# Designing an antibody Fv against a bacterial BldC family transcriptional regulator

Target sequence: MPNDDTTPRPDRDDHDELLTPAEVAKVFGVDPRTVTRWANQGKLQPIRTLGGHRRYRASEVRRLREEAG

Starting Fv, with heavy (HC) and light (LC) chains each numbered sequentially: VH: EVQLQQSGPELVKPGASVKMSCKASGYIFALGAIHWVKQKPGQGLEWIGFIAALFNDIKYNEKFKGKATLTSDKSSSTAYMELSSLTSKDSAVYYCARELEGSDALKYWGQGTTLTVSS VL: DVLMTQTPLSLPVSLGDQASISCRSSQSLLYNDDENLVEWYLQKPGQSPKLLIYKASNRLSGVPDRFSGSGSGTDFTLKISRVEAEDLGVYYCFQDLKEPYTFGGGTKLEIK

Backbone model:
């Protein structure tokens, strides 16, 4: 429980889905390998499943897509 | 419709540099890479590299590092390639191309820029 | 670098003939046990290359169905079931699995 502070976390609401690399690739219209390259470069924050597969927060992806234009 | 319009032909002397352009339209410029391809007269095709404005994502064929410099300007939807220290080996047609959605396959091509380096 | 070897270098045909062009890579181009990352392009004299086939076998929208691609791993084939005059030019295979991306040397399809 985050009793560490009282600051709301609006971007960490209970609706923040996790996307696969392929789903992210469709959002940007790029090859899935490009998504992996971006994550390796620190441009996206991957979340690893217990099996080691990469996932991405939909809110981060949506924000970056909007910033691209 | 996606279109790539390249700058006009260049006739230059050895040792000079040249910067050619590729103006894109019909899509959101930041969402796709522009690739550059060399074709010497009467010969095959050679991949130089790509640039995407999103995250400043740039890759070079090692053979062209130090020869080619790729840049872009999102506000004008234009990609650039500068070729330095020109020799006759650099005389070629240079194409820009944009990826097919979801792939690195090159669907959209500019008309090519002819570079002639005369000794 | 992945070497892409095309054969033949020149393929003389009569209109209406079947044509077959081979591309062999020095490494497997199969990605994730799923897709082969090979493309086929046609370049007509004085023109830019035109994409025909992507991921070895997918025909781009607008490309006539007489064109087909096949193959897996290191061996790939482009077939034209009935050659028409508009099909003449130089065909290139291209791999986009491993950087640097590389083209084959080309096959000129020309009239006998």
């Amino acid at each position: 429980m985050p009793n560490d502070d009282t600051t709301p976390r609006p971007d960490r609401d209970d609706h923040d889905e996790l996307l696969t690399p392929a789903e992210v690739a469709k959002v940007f219209g790029v090859d899935p390998r490009t998504v992996t390259r971006w994550a390796n470069q620190g441009k996206l924050q991957p979340i690893r499943t217990l099996g080691g597969h990469r996932r991405y927060r939909a809110s981060e992806v949506r924000r970056l897509r909007e910033e691209a234009g | 419709e996606v279109q790539l319009q390249q700058s006009g032909p260049e006739l230059v002397k050895p040792g000079a540099s040249v910067k050619m352009s590729c103006k894109a339209s019909g899509y959101i410029f930041a969402l796709g890479a522009i690739h550059w391809v060399k074709q010497k007269p009467g010969q095959g095709l050679e991949w130089i590299g790509f640039i995407a404005a999103l995250f400043n994502d740039i890759k070079y064929n090692e053979k062209f590092k130090g020869k080619a410099t790729l840049t872009s300007d999102k506000s004008s939807s234009t990609a650039y390639m500068e070729l330095s220290s020109l020799t006759s080996k650099d005389s070629a047609v240079y194409y820009c191309a944009r990826e097919l959605e979801g792939s690195d396959a090159l669907k959209y091509w500019g008309q090519g820029t002819t570079l002639t380096v005369s000794s | 670098d992945v070497l892409m070897t095309q054969t033949p270098l020149s393929l003389p045909v009569s209109l209406g003939d079947q044509a077959s062009i081979s591309c062999r890579s020095s490494q497997s181009l199969l990605y994730n046990d799923d897709e082969n990352l090979v493309e086929w392009y046609l370049q007509k004299p004085g023109q830019s290359p035109k994409l025909l086939i992507y991921k070895a076998s997918n025909r781009l929208s607008g490309v006539p169905d007489r064109f087909s691609g096949s193959g897996s791993g290191t061996d790939f084939t482009l077939k034209i079931s009935r050659v028409e005059a508009e099909d003449l030019g130089v065909y290139y295979c291209f791999q986009d699995l491993k950087e640097p991306y590389t083209f084959g040397g080309g096959t000129k399809l020309e009239i006998k």

Every structure and effect described here is computed from a model of the complex, not measured.

## The heavy-chain loops at the target's Gly29 and Trp38

What does HC Asp57→Phe + HC Gly102→His do? HC Asp57 forms a salt bridge with the target's Arg37 and a hydrogen bond to its Trp38, while HC Gly102 bonds backbone to backbone with its Gly29. (Residues without HC or LC are the target's.) Predicted binding is much weaker, with no reliable pose. Phenylalanine cannot make aspartate's polar bonds, and histidine may crowd the backbone pairing.

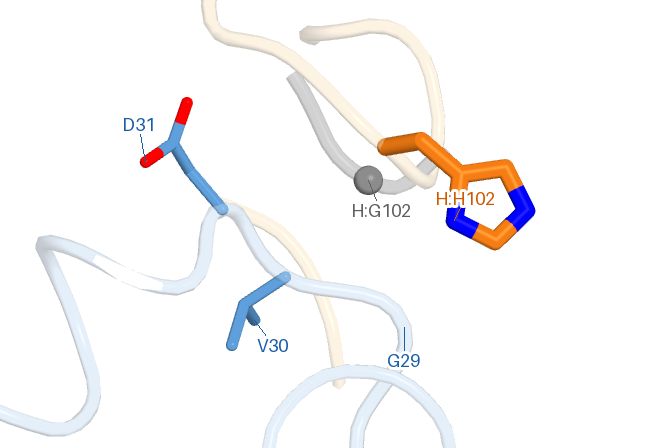
HC Gly102→His overlaid on the earlier pose near Gly29, Val30 and Asp31, with the old side chain gray, the new orange and the target blue. Dashes in these pictures mark polar contacts in a single prediction; a bond that most other predictions lack is treated as absent in the text.

How about HC Phe55→Leu + HC Gly102→Glu? The HC Phe55 ring rests against Trp38, Lys43 and Leu64, and the glycine pairs with Gly29. This mutant's predicted binding is far weaker, and its placement uncertain. Leucine may fill the ring's site poorly, while glutamate brings bulk and negative charge near Asp31.

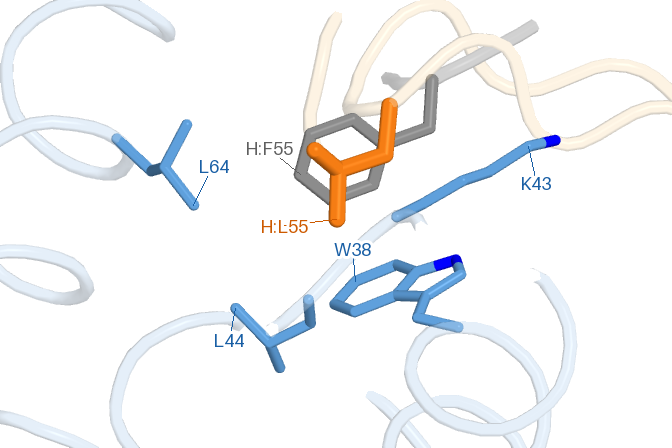
HC Phe55→Leu beside Trp38, Lys43, Leu44 and Leu64.

What if only CDR-H3 changes, with HC Gly102→Asn + HC Ser103→Leu? The serine, next to the glycine that bonds to Gly29, just grazes Val30 and Asp31. Predicted binding becomes much weaker, and no clear pose emerges. The loop may lie too close to the target for larger side chains.

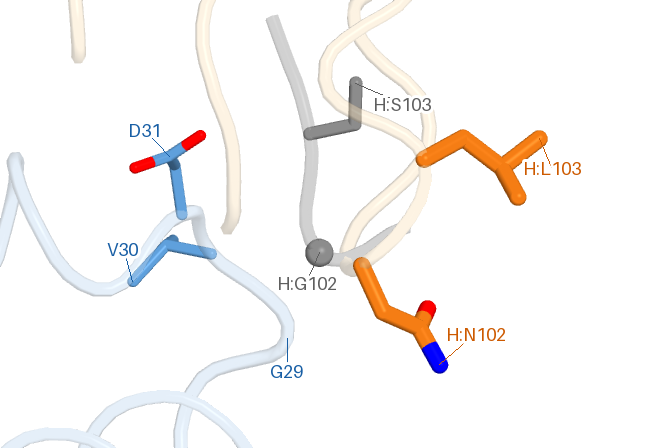
HC Gly102→Asn + HC Ser103→Leu overlaid on the earlier pose near Gly29, Val30 and Asp31.

Where does HC Phe55→Ser + LC Tyr101→Arg lead? The phenylalanine covers Trp38, Lys43 and Leu64, whereas the CDR-L3 tyrosine only brushes Arg33. The result is far weaker predicted binding, without a dependable pose. Serine gives up nonpolar surface, and the new arginine may repel Arg33.

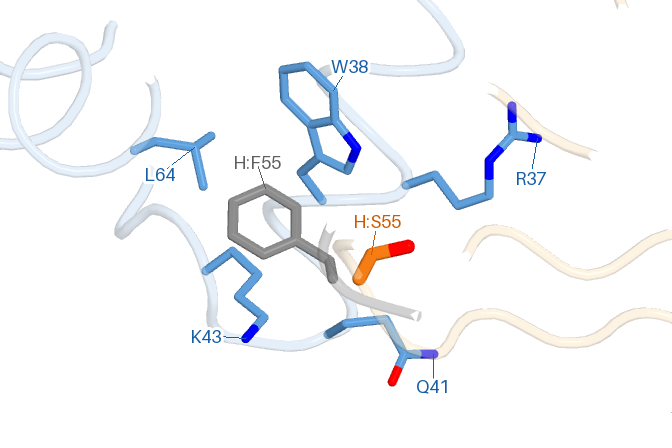
HC Phe55→Ser among Arg37, Trp38, Gln41, Lys43 and Leu64.

## The helix bearing Arg33, Arg37 and Trp38

What comes of the conservative pair LC Asp96→Glu + LC Tyr101→Phe? The aspartate holds Arg33 through a salt bridge and a backbone hydrogen bond, and the tyrosine touches it lightly. Predicted binding is weaker. LC Glu96 keeps both bonds but sits near the like-charged Asp31, and LC Phe101 makes no lasting contact. Either change could explain the cost.

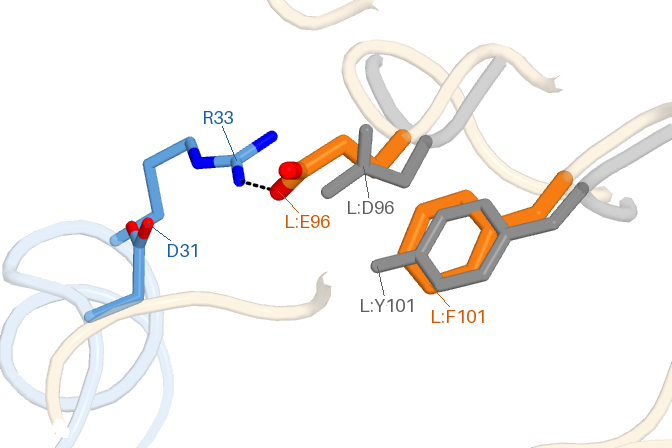
LC Asp96→Glu + LC Tyr101→Phe near Asp31 and Arg33.

How does HC Phe55→Gly + HC Ser103→Asn + LC Tyr101→Leu fare? The ring lies on Trp38, Lys43 and Leu64, the serine skims Val30 and Asp31, and the tyrosine skims Arg33. Much weaker binding is predicted, with no settled pose. Removing the ring is the likeliest cause, since the other contacts are marginal.

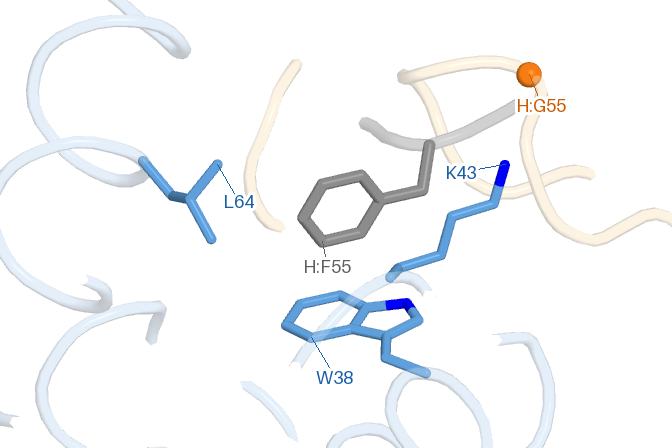
HC Phe55→Gly overlaid on the earlier pose by Trp38, Lys43 and Leu64.

What follows from HC Phe50→Met + HC Asp57→Asn + HC Ser103→His? HC Phe50 leans on Arg37, HC Asp57 bonds to Arg37 and Trp38, and the serine borders Val30 and Asp31. Predicted binding is again far weaker, and the pose unresolved. Asparagine can hydrogen-bond but lacks the charge for a salt bridge, which may be part of the reason.

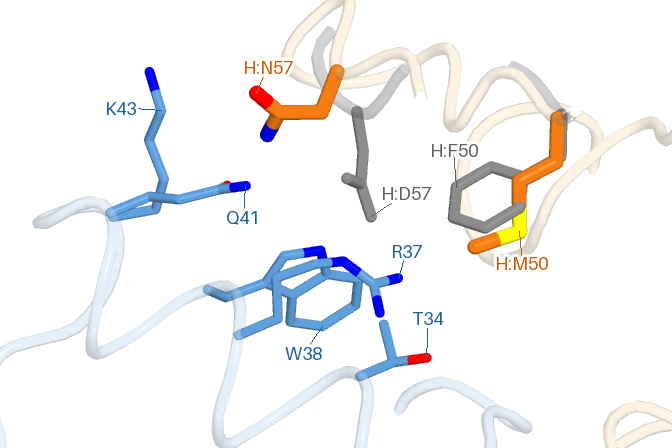
HC Asp57→Asn + HC Phe50→Met overlaid on the earlier pose near Arg37 and Trp38.

And HC Ile28→Glu + HC Phe55→Asp + HC Ser103→Trp? The CDR-H1 isoleucine meets Gly69, the phenylalanine meets Trp38, Lys43 and Leu64, and the serine lies at the edge of Val30 and Asp31. The mutant has much weaker predicted binding and no trustworthy pose. Despite nearby Lys43, aspartate probably suits this largely nonpolar patch badly, and tryptophan may crowd CDR-H3.

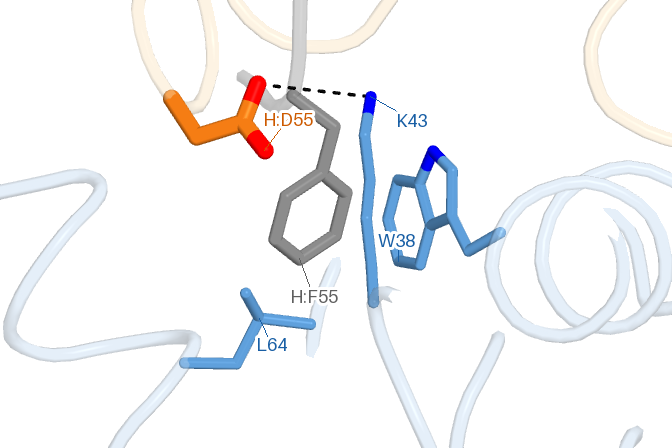
HC Phe55→Asp beside Trp38, Lys43 and Leu64.

What happens with HC Phe50→Tyr + HC Gly102→Asp, at residues touching Arg37 and Gly29 respectively? Predicted binding is far weaker, and the Fv finds no definite position. Tyrosine adds only a hydroxyl, so suspicion falls on losing the glycine, although it is never replaced alone.

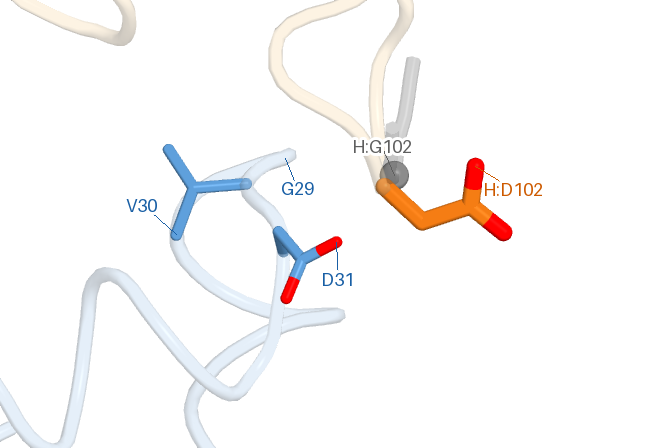
HC Gly102→Asp near Gly29, Val30 and Asp31.

Consider HC Phe55→Thr + HC Asp104→Ala: what results from replacing both the ring on Trp38, Lys43 and Leu64 and an acid close to Asp31? Predicted binding turns much weaker, with no credible pose. Any relief of charge repulsion is probably outweighed by the lost aromatic packing.

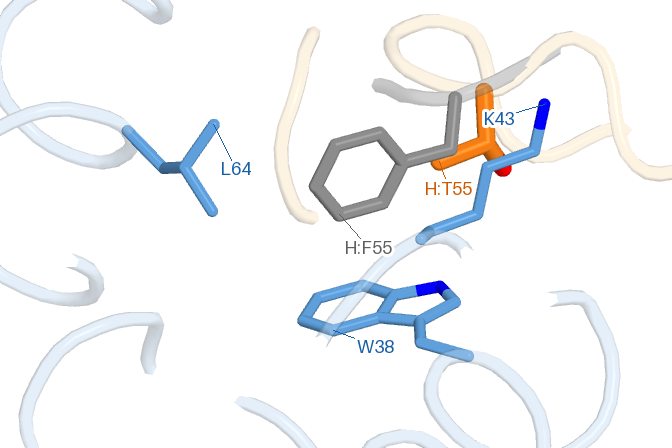
HC Phe55→Thr overlaid on the earlier pose by Trp38, Lys43 and Leu64.

## Arg33 and the target's C-terminal end

What is the effect of HC Ser103→Thr + LC Leu37→Tyr + LC Leu97→Asn? The serine grazes Val30 and Asp31, LC Leu37 in CDR-L1 hardly reaches Arg33, and LC Leu97 makes a backbone hydrogen bond to Arg33. Predicted binding is stronger, and this mutant becomes the current lead.

LC Tyr37 now packs against Arg33, and HC Asp104 against Asp31. The threonine's contacts stay light, and LC Asn97 loses the hydrogen bond. An aromatic ring suits arginine's flat, charged end, making the tyrosine a plausible but unisolated contributor.

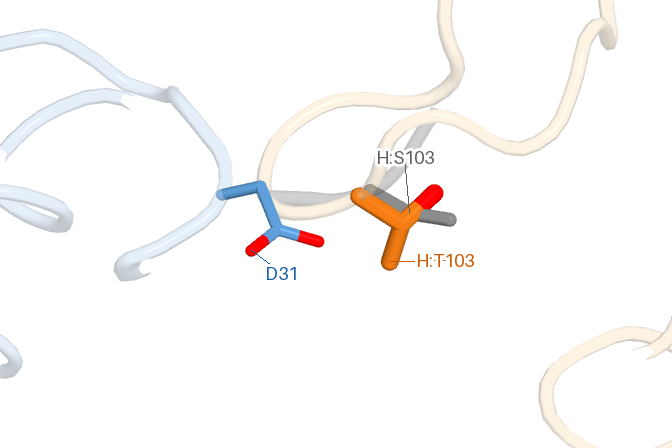
HC Ser103→Thr beside Asp31.

On this lead, what does HC Ile28→Tyr + HC Phe55→Leu bring? The isoleucine rests on Gly69, and the ring on Trp38, Lys43 and Leu64. Weaker binding is predicted. HC Tyr28 leaves Gly69 and merely brushes Arg65. HC Leu55 keeps Trp38 and Lys43, and both it and HC Asn56 gain backbone hydrogen bonds to Lys43. However, it no longer reaches Leu64, which may matter more.

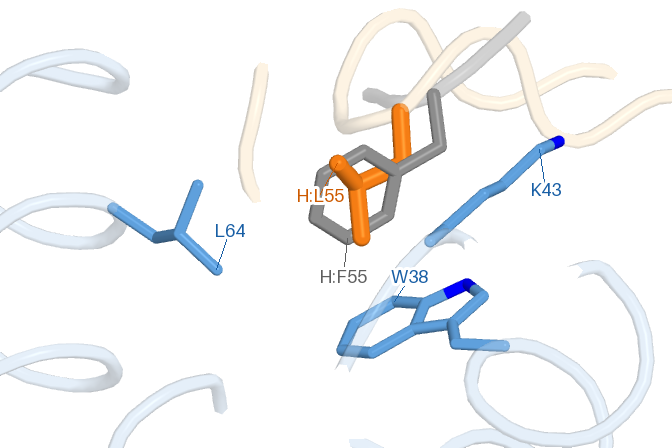
HC Phe55→Leu beside Trp38, Lys43 and Leu64.

How does the lead respond to HC Phe55→Tyr + HC Asp57→Asn + LC Tyr37→Lys? The CDR-H2 pair holds the patch around Arg37 and Trp38, and the tyrosine lies against Arg33. Predicted binding is much weaker, leaving the pose in doubt. The salt-bridging charge is gone and lysine may repel Arg33, so the added hydroxyl cannot be judged separately.

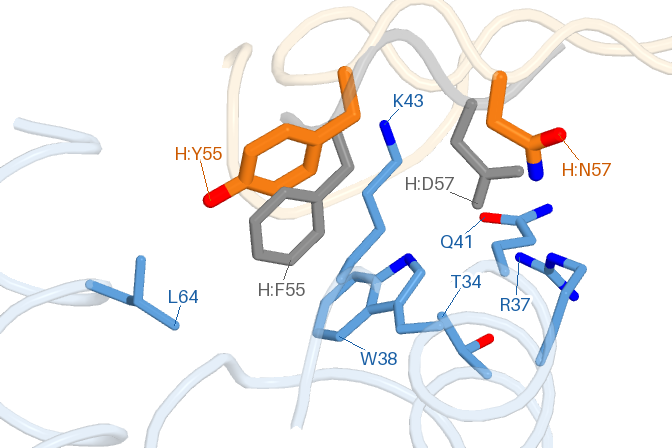
HC Phe55→Tyr + HC Asp57→Asn overlaid on the earlier pose near Arg37, Trp38, Lys43 and Leu64.

What about HC Ile28→Lys + HC Glu101→His + LC Tyr37→Asp, where the old residues pack against Gly69, Gly29 and Arg33 respectively? Predicted binding comes out far weaker.

New bonds do form: HC Lys28 to the Gly69 backbone, HC His101 to the Lys26 backbone, and a salt bridge from LC Asp37 to Arg33. But HC Lys28 approaches Arg65 and HC Lys59 approaches Arg37, both like-charge pairings. HC Asp104 also loses its packing on Asp31 and the salt bridge it makes with Arg33 in the lead, and LC Asp96 loses its backbone bond to Arg33. These costs apparently outweigh the gains.

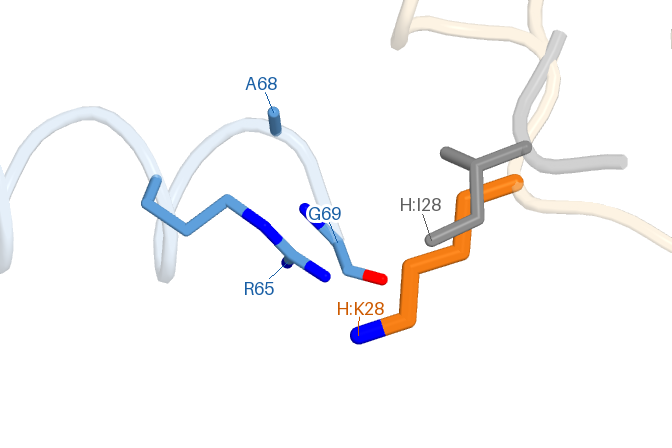
HC Ile28→Lys near Arg65, Ala68 and Gly69.

What do you expect from HC Leu31→Asp + HC Gly102→Ser + HC Thr103→Ile? The leucine lies against Arg65, the glycine pairs with Gly29, and the threonine skims Val30 and Asp31. The prediction is much weaker binding, with no firm pose. Even serine may be too large at HC 102, though the other replacements could share the blame.

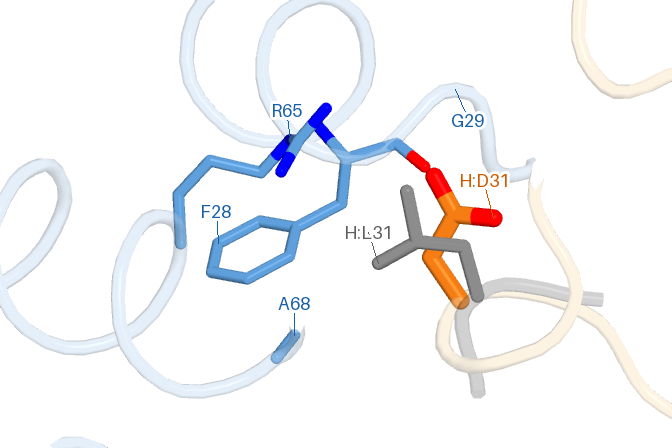
HC Leu31→Asp overlaid on the earlier pose near Phe28, Gly29, Arg65 and Ala68.

## The surface around Asp31

How does HC Phe50→Leu + HC Asp104→Leu compare with the current lead? The ring packs against Arg37, and the aspartate bridges to Arg33 while pressing on the like-charged Asp31. Predicted binding is about the same, so the lead stays. HC Leu50 scarcely touches Arg37, which HC Lys59 now meets, and HC Leu104 still packs against Asp31. Losing repulsion may offset losing the salt bridge.

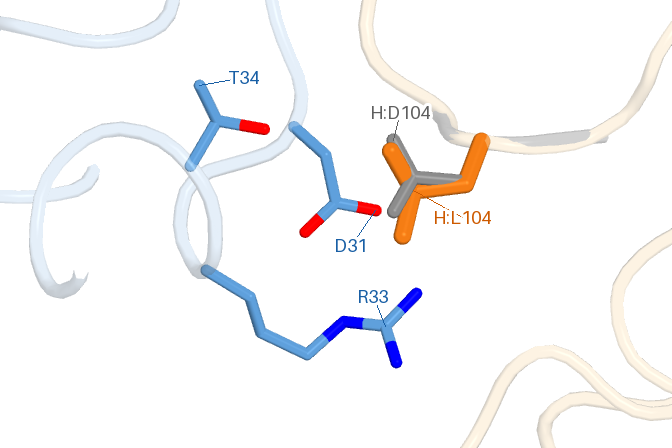
HC Asp104→Leu near Asp31, Arg33 and Thr34.

What changes if those residues, at Arg37 and at Asp31 and Arg33, instead take HC Phe50→His + HC Asp104→Glu? Predicted binding hardly moves, and neither replacement is kept. HC His50 only grazes Arg37. HC Glu104 shifts the salt bridge to Arg37 but remains against Asp31, probably preserving a similar balance of charges.

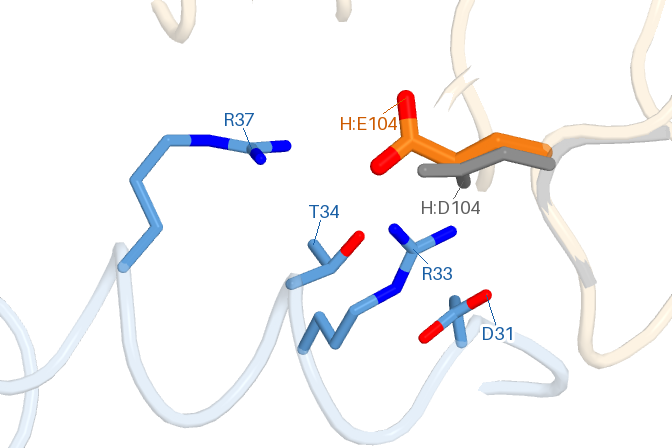
HC Asp104→Glu near Asp31, Arg33, Thr34 and Arg37.

What does HC Leu100→Lys + HC Asp104→Ile produce? The leucine has no consistent target contact, and the aspartate sits against Asp31 while bridging to Arg33. Stronger binding is predicted, and the mutant becomes the current lead.

HC Ile104 packs against Asp31 and adds a backbone hydrogen bond to it, and HC Thr103 now hydrogen-bonds to Asp31 too. Since leucine at HC 104 accompanies no gain, removing the charge may not suffice, and isoleucine's branched shape may help position the loop. HC Lys100 has no lasting contact, so contacts leave its role unexplained.

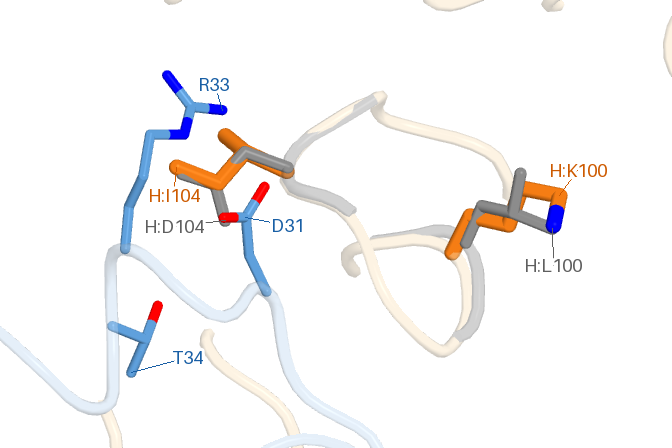
HC Asp104→Ile + HC Leu100→Lys near Asp31, Arg33 and Thr34.

## What this target wants

The best design carries HC Leu100→Lys + HC Ser103→Thr + HC Asp104→Ile + LC Leu37→Tyr + LC Leu97→Asn. Its modelled interface is confident, and its predicted binding is much stronger than the starting Fv's.

Final sequence: VH: EVQLQQSGPELVKPGASVKMSCKASGYIFALGAIHWVKQKPGQGLEWIGFIAALFNDIKYNEKFKGKATLTSDKSSSTAYMELSSLTSKDSAVYYCAREKEGTIALKYWGQGTTLTVSS VL: DVLMTQTPLSLPVSLGDQASISCRSSQSLLYNDDENYVEWYLQKPGQSPKLLIYKASNRLSGVPDRFSGSGSGTDFTLKISRVEAEDLGVYYCFQDNKEPYTFGGGTKLEIK

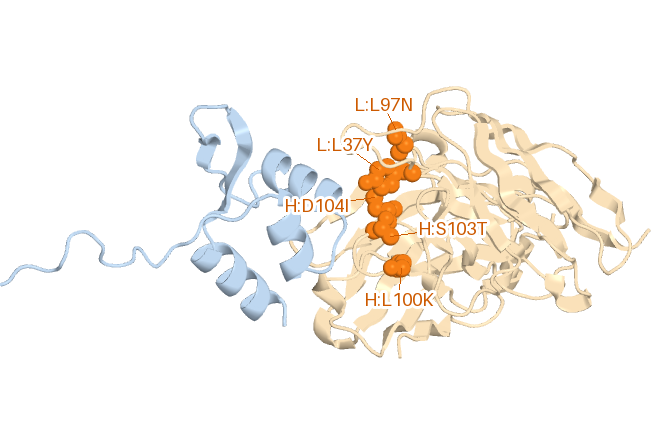
The final complex, with the target pale blue, the binder pale orange and side chains that differ from the start as orange spheres.

Because replacements always come in groups, each preference is an inference. In CDR-H2, the predictions favor HC Phe55 against Trp38, Lys43 and Leu64, and the acid HC Asp57 at Arg37 and Trp38. Nonpolar HC Leu54 on Phe28 and Trp38, and HC Leu31 on Arg65 and Ala68, extend the interface, while HC 50 appears to tolerate leucine or histidine.

In CDR-H3, they favor HC Gly102 against the Gly29 backbone, followed by a small hydrogen-bonding threonine and an uncharged, branched isoleucine at Asp31. Around Arg33, they favor the rings of LC Tyr31 and LC Tyr37 with the short acid LC Asp96.

The predictions argue against any side chain at HC 102, bulk at HC 103, smaller or polar residues at HC 55, neutralizing HC 57, and new positive charges facing the target's arginines.